The binder covers a stretch near the N-terminus of a Uma2 family endonuclease from Pseudomonadota: a short helix, a proline-rich loop and the exposed edge of a strand, with a neighbouring patch of nonpolar and acidic side chains. The binder is an antibody Fv. None of these designs has been made or assayed, so all structures and binding effects are predictions.

Target: MTNVLILPPDWVCEILSPSTAQKDRVVKLPIYARYGVPFVWIVDPLAQTLEAFELQQGRWTLIATLKDDDAVAVPPFDAVTFSLADLWS

Starting binder: VH: EVQLVESGGGLVQPGGSLRLSCAASGFDYRYLYLHWVRQAPGKGLEWVAYINENRGIQSYADSVKGRFTISADTSKNTAYLQMNSLRAEDTAVYYCARFTRSAIYWGGSLYYTETAYWGQGTLVTVSS VL: DIQMTQSPSSLSASVGDRVTITCRASQSDDYLFAWYQQKPGKAPKLLIYSADNLESGVPSRFSGSRSGTDFTLTISSLQPEDFATYYCQQYEIDSWTFGQGTKVEIK

The predicted pose of the binder on its target:
Amino acid sequence: MTNVLILPPDWVCEILSPSTAQKDRVVKLPIYARYGVPFVWIVDPLAQTLEAFELQQGRWTLIATLKDDDAVAVPPFDAVTFSLADLWS
Amino acid sequence: EVQLVESGGGLVQPGGSLRLSCAASGFDYRYLYLHWVRQAPGKGLEWVAYINENRGIQSYADSVKGRFTISADTSKNTAYLQMNSLRAEDTAVYYCARFTRSAIYWGGSLYYTETAYWGQGTLVTVSS
Amino acid sequence: DIQMTQSPSSLSASVGDRVTITCRASQSDDYLFAWYQQKPGKAPKLLIYSADNLESGVPSRFSGSRSGTDFTLTISSLQPEDFATYYCQQYEIDSWTFGQGTKVEIK
């Protein structure tokens, strides 16, 4: 957490676990918005989902919801396409 | 692939002006930010300027404040360094560079990577 | 502003030697630090970021460490391709500062 505050990243990926799922959305998304992180992905390995958010005027816009083996071409890496299934191995 | 290509270097007389360009590709240009760094012949690296267009931030080293202006055109994914009142000590290879950071939170642990992208440099010579 | 004092300014070493380069920051703030290698006519190459993290593709003989405001780059066994100039860097969101450089030469 401290390192994020010193130099905010361009992209954050939150890989959920049962113990952290609520904290990742409720606590961390507002913090990322305050520090101007432009892109956040939330990956749930149990549900096999990816939610992608872009910060727009201080608010999180859900720009993609992907599941299972969907093709992934989502900002900030939308110049590359890969299968979401690559994450579940 | 992130690429940075500088252009606009050349020979200029003291007191003259020159505009450098840094054309960027391989990232979302709505989030254009980068630095200029210069290196005089046989000398070390000197940070010159920074722009973050999305946040409206520009900053400069003390040695160039008031003489150099950094700007960007996001429609062309290009940053510019306008250099005025040039002096012999401004003679250097000018690099544009970008330092990026990605973070992954997993299992209560923070994992991140950082990397730097540099152009090839463009030579500015300030001489009579 | 942070002042960066890098030492030594140059050193001579043989292949196989352990080489240590030190960078001291003038303030004890929590700044991020990097190390670069530069060969003549080339742009700098990132070796170490965040004081002690090895960049992808950089050989494991390179390592970084921090003790307070002292930052150290170590090459555990110098190779012929390691003769170059090395720079430390402090980086913030909107500004960078470089050390003066250390030239590593063949003895």

Binder residues are marked HC (heavy chain) or LC (light chain), and unmarked residues are the target's. Numbering is sequential along each chain. The template is the best design so far, initially the starting binder.

## Two lysines and a leucine

What happens with HC R101K/Y105K and LC D94L?

Predicted affinity is lower, and the variant cannot be placed reliably. In the template's CDR-H3, HC R101 hydrogen-bonds to the L7 backbone and HC Y105 lies against E14, while LC D94 has no lasting contact. No single mutation can be blamed.

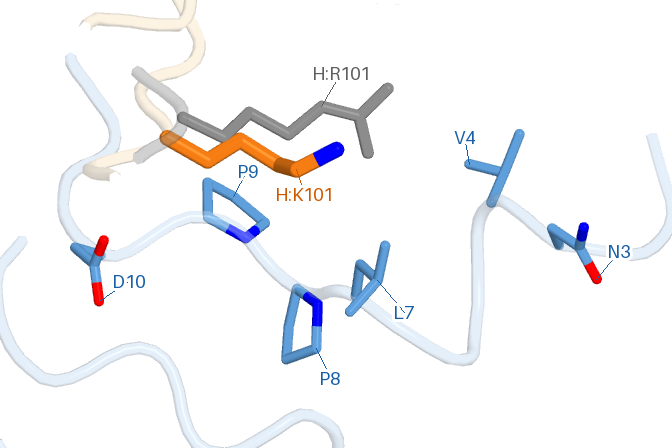
HC R101K near L7, P9 and D10, with the old side chain gray, the new one orange and target residues blue. Here and below, any dashes link polar atoms that lie close in one sampled model; a bond that most other predictions lack is treated as absent in the text.

## Along the strand edge

How does HC D28E/A103S/Y105G fare?

It scores below the template. HC S103 and HC G105 keep their backbone bonds to the strand, but glycine gives up the E14 contact. HC E28 reaches F39 while bringing negative charge near E54 and D78. Repulsion and lost packing may both contribute.

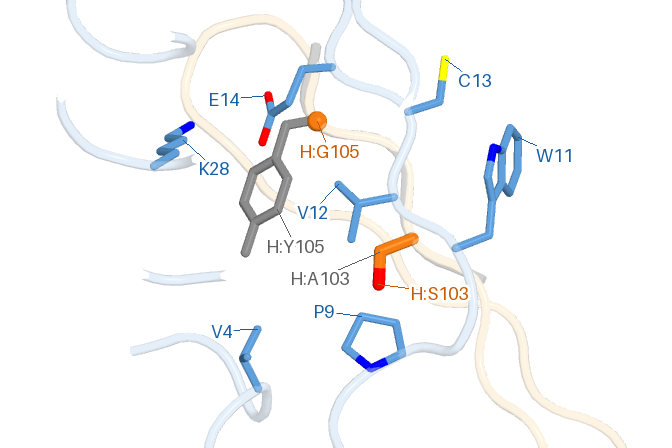
HC Y105G and A103S beside W11, V12, C13 and E14.

## Valine, phenylalanine and arginine

Do HC I104V/Y105F and LC I93R change anything?

Predicted affinity stays about level, and the template is kept. HC V104 still meets W11 and I15, and LC R93 still meets P8. HC F105 adds contacts with M1, V12 and Y32, without a net benefit.

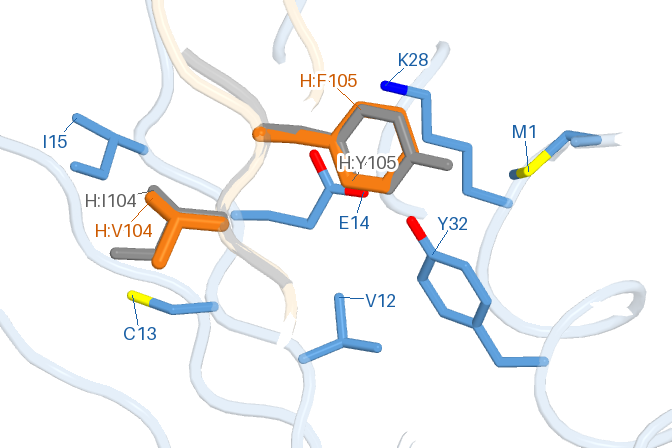
HC Y105F and I104V near M1, V12, E14, I15 and Y32.

## Three loops at once

What follows from HC R55K/I104Q and LC D30N?

A predicted loss follows, with no dependable binding geometry. Previously, HC R55 bonds to the G36 backbone, LC D30 grazes I6, and HC I104 rests on W11 and I15. Polar glutamine plausibly suits that greasy pair poorly.

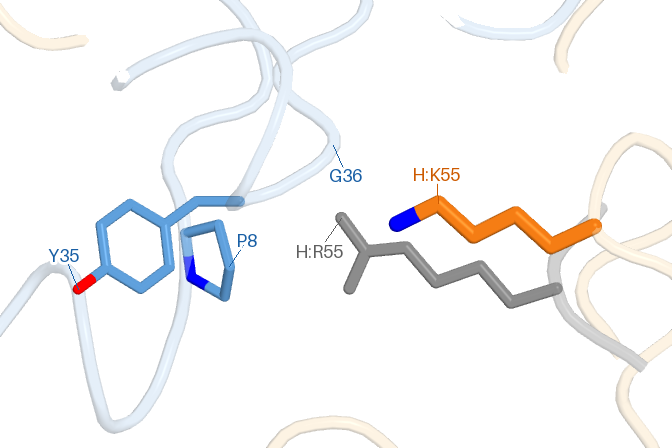
HC R55K near P8, Y35 and G36.

## Around the prolines

Where do HC R101K/A103V and LC I93V rank?

The variant scores above the template and replaces it. HC K101 keeps the L7 backbone bond and adds one to V4. HC V103 retains alanine's contacts with a side chain that generally favors strands, while LC V93 only brushes P8. The credit cannot be divided, but lysine at HC 101 is evidently tolerated.

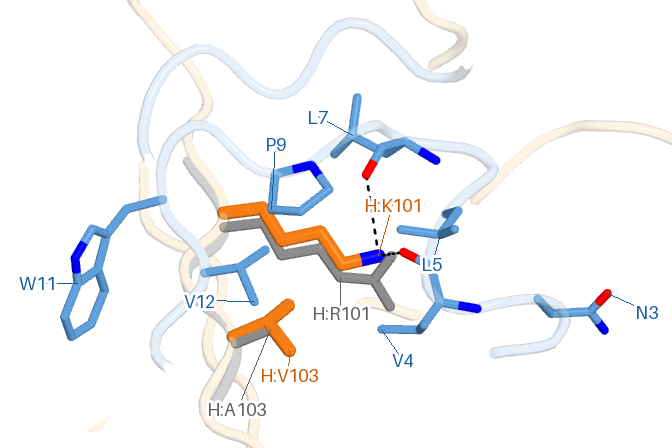
HC R101K and A103V near V4, L7, P9 and W11.

## Nonpolar replacements

What does HC Y31L/K101L/W106F do?

It brings a large predicted loss and leaves the complex uncertain. Leucine cannot supply HC Y31's hydrogen bonds to E54 and the L55 backbone, or HC K101's to V4 and L7, which may explain the drop. HC F106 also offers I15 a smaller ring.

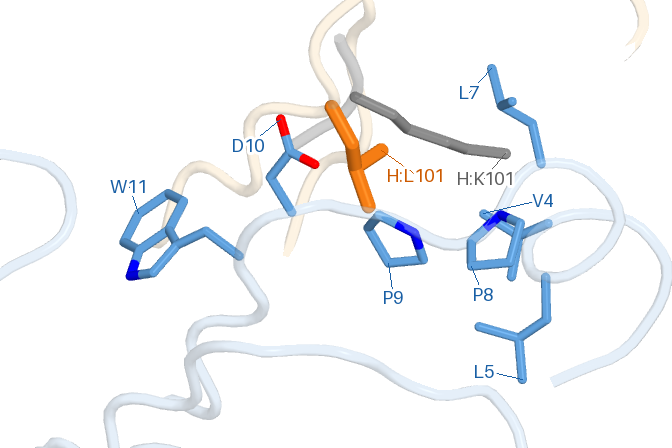
HC K101L, laid onto the template's pose, near V4, L7, P9 and D10.

## Redistributing aromatic rings

How does HC Y33G/R98Y/G107W compare?

Predicted affinity is much lower. D10 loses both its hydrogen bond from HC Y33 and its salt bridge with HC R98, probably leaving its charge poorly satisfied. HC W107's new contacts with S17 and P18 do not compensate.

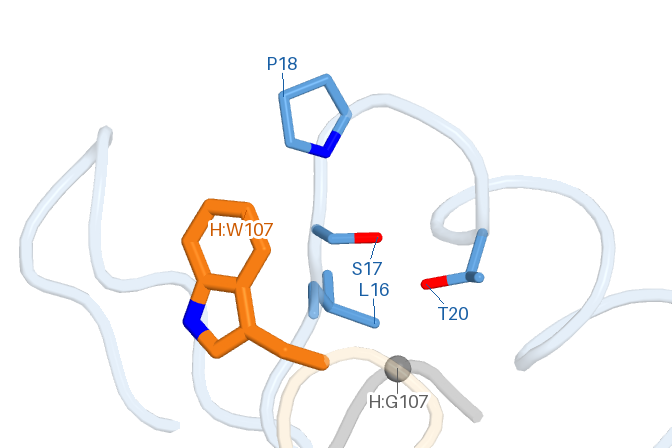
HC G107W near L16, S17, P18 and T20.

## A tyrosine and two glycines

What is the effect of HC W106Y/S109G/A116G?

The variant scores far below the template, and its placement is unresolved. Of the original residues, only HC W106 steadily touches the target, at I15. The glycines might loosen CDR-H3, a cost that contacts alone would not reveal.

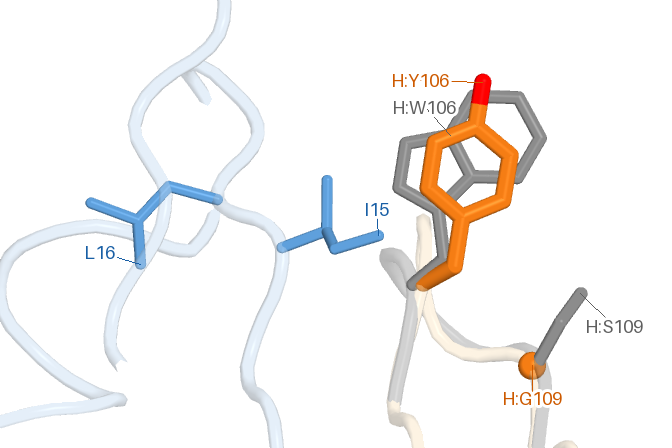
HC W106Y and S109G with I15 and L16.

## Within CDR-H3

How does the template respond to HC T100I/K101R/T113L?

Predicted affinity is lower. HC R101 gains a backbone bond with W11 but drops lysine's bond to V4. HC I100 merely skims D10, as threonine does, and HC L113 stays clear of the target, so the cause is uncertain.

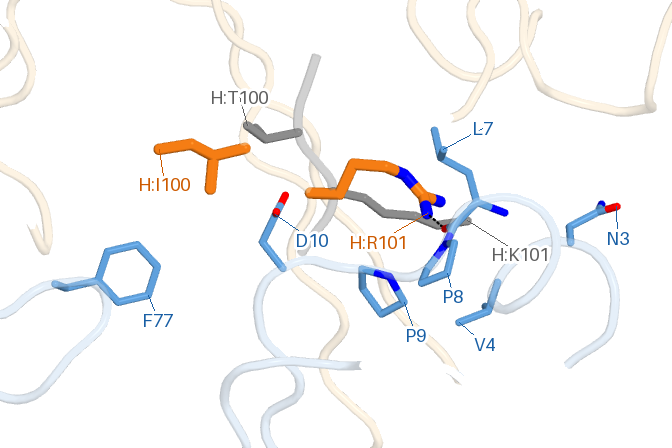
HC K101R and T100I near V4, L7, P9 and D10.

## The loop tip

What comes of HC Y105T/W106Y/G107Y?

It scores level with the template, which stays. HC T105 trades the V12 contact for a hydrogen bond to E14, HC Y106 still covers I15, and HC Y107 reaches S17. Tolerance of HC W106Y here points toward the glycines in the earlier W106Y variant.

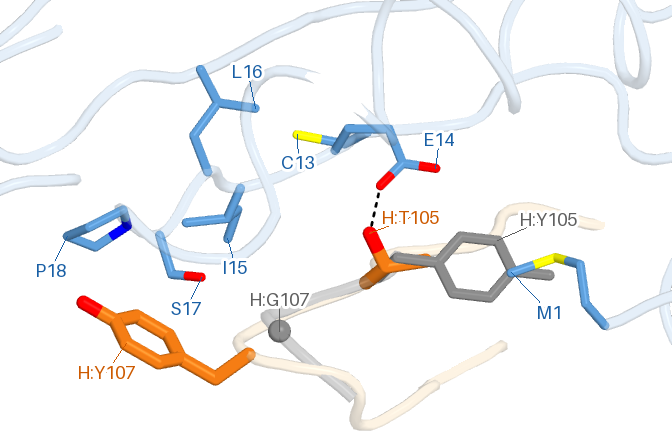
HC Y105T and G107Y near E14, I15 and S17.

## An amide and two leucines

What about HC D28N/S102L and LC E92L?

This is a predicted gain, and the variant becomes the template. HC N28 keeps the F39 contact without a negative charge beside E54. HC L102 spans W11 and F77, where serine meets only W11. Both plausibly help, even as HC Y31 lets go of E54. LC L92 makes no stable contact.

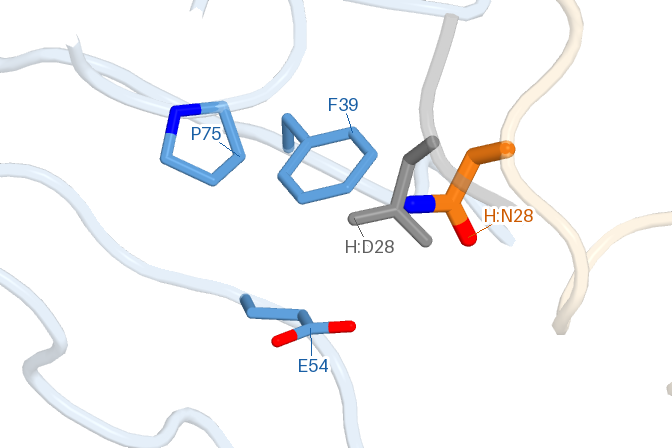
HC D28N near F39, E54 and P75.

## Two tryptophans and a histidine

How do HC R55W and LC D30W/L32H perform?

Predicted affinity is far lower. HC W55 gains contacts with P8 and Y35, but LC W30 finds no partner, LC H32 shifts from I6 to L7, and HC Y31 loses P38. The bulky rings may disturb the fit.

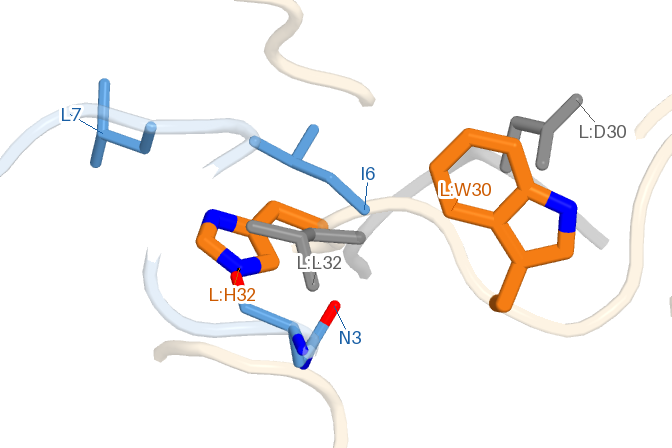
LC L32H and D30W near N3, I6 and L7.

## Both CDR1 loops and the tip

Where do HC R30S/W106Y and LC L32F land?

They score below the template. HC S30 reduces the E54 salt bridge to a hydrogen bond, a likely cost. LC F32 touches I6 and L7 while HC F99 loses L7, and HC Y106 keeps I15.

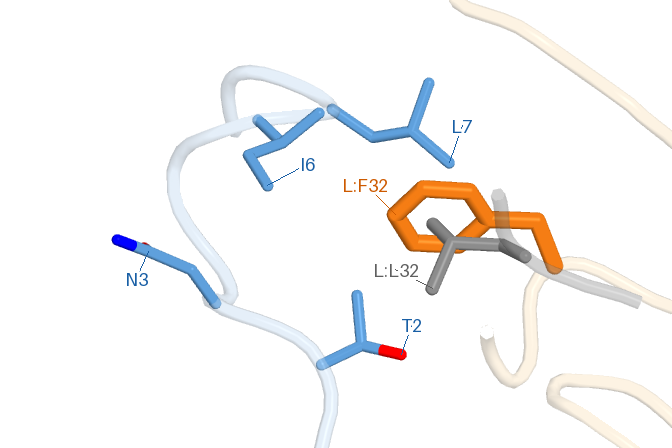
LC L32F near N3, I6 and L7.

## Exchanging charge and rings

What results from HC Y33R/K101F and LC V93M?

The predicted loss is large, although HC R33 forms a salt bridge with D10 and LC M93 keeps P8. HC F101 touches N3, V4, L7 and P9 but cannot bond to the V4 and L7 carbonyls. Losing those bonds may outweigh the new ion pair.

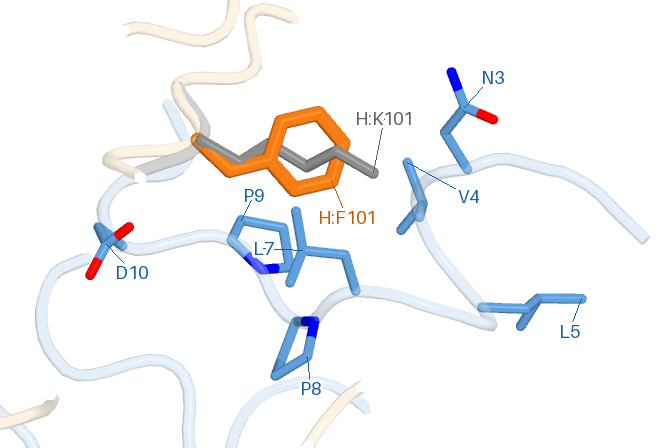
HC K101F near N3, V4, L7 and P9.

## Smaller side chains

How is HC F99L/V103A/Y105L ranked?

It scores below the template. HC L99 loses L7, HC A103 and HC L105 both lose V12, and the salt bridge between HC R98 and D10 disappears. The strand's backbone bonds persist, suggesting that the packing around them also matters.

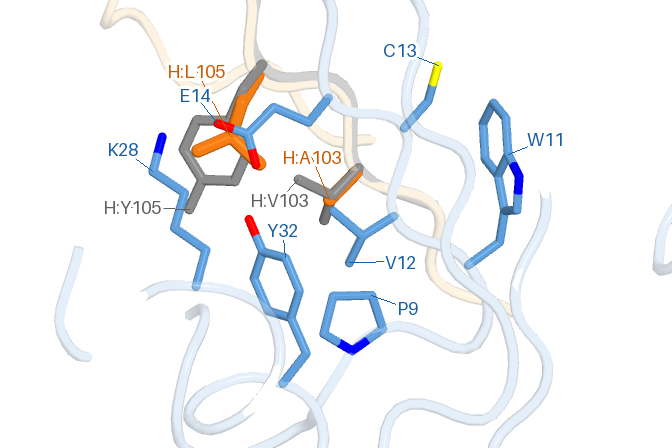
HC Y105L and V103A near P9, V12 and E14.

## Arginine, tyrosine and glutamine

What happens with HC K101R/W106Y and LC L92Q?

Predicted affinity is lower. HC R101 bonds to both V4 and L7 this time, though it loses packing against V4 and one bond to D10. HC Y106 keeps I15, and LC Q92 grazes I6. These small differences do not clearly explain the loss.

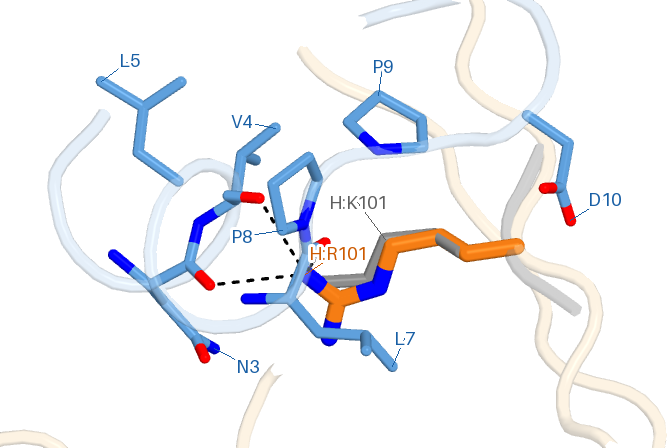
HC K101R near V4, L7, P9 and D10.

## What the target wants

The best design carries HC D28N/R101K/S102L/A103V and LC E92L/I93V. Its predicted affinity is much higher than the starting binder's, and its interface is modelled with confidence.

Final binder: VH: EVQLVESGGGLVQPGGSLRLSCAASGFNYRYLYLHWVRQAPGKGLEWVAYINENRGIQSYADSVKGRFTISADTSKNTAYLQMNSLRAEDTAVYYCARFTKLVIYWGGSLYYTETAYWGQGTLVTVSS VL: DIQMTQSPSSLSASVGDRVTITCRASQSDDYLFAWYQQKPGKAPKLLIYSADNLESGVPSRFSGSRSGTDFTLTISSLQPEDFATYYCQQYLVDSWTFGQGTKVEIK

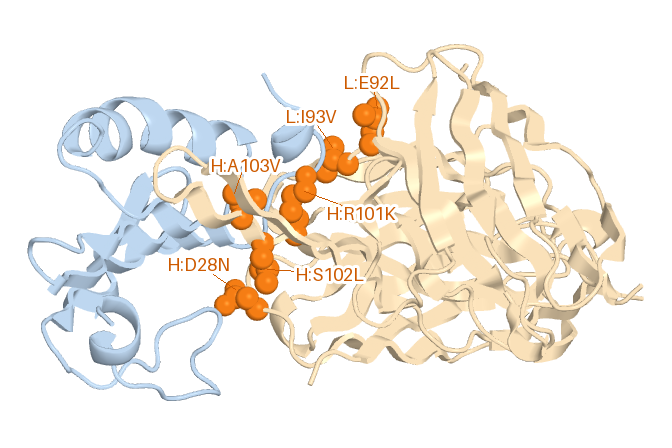
The final complex, with the target pale blue, the binder pale orange and changed side chains as orange spheres.

The predictions favor a CDR-H3 that pairs its backbone with W11, C13 and I15, backed by nonpolar side chains: leucine at HC 102 for W11 and F77, valine at HC 103 for P9 and V12, isoleucine or valine at HC 104, and phenylalanine at HC 99 for L7. HC 105 accepts tyrosine, phenylalanine or threonine, and HC 106 tryptophan or, in one combination, tyrosine.

They also favor lysine at HC 101 for the V4 and L7 carbonyls, HC Y33 and HC R98 around D10, and HC R30 with a neutral HC 28 near E54. LC L32 and LC V93 cover I6 and P8.

Since every variant combines mutations, the warnings are tentative: avoid a nonpolar HC 101, extra acidity near E54, stripping D10 of partners, new glycines in CDR-H3 and bulky rings at the rim.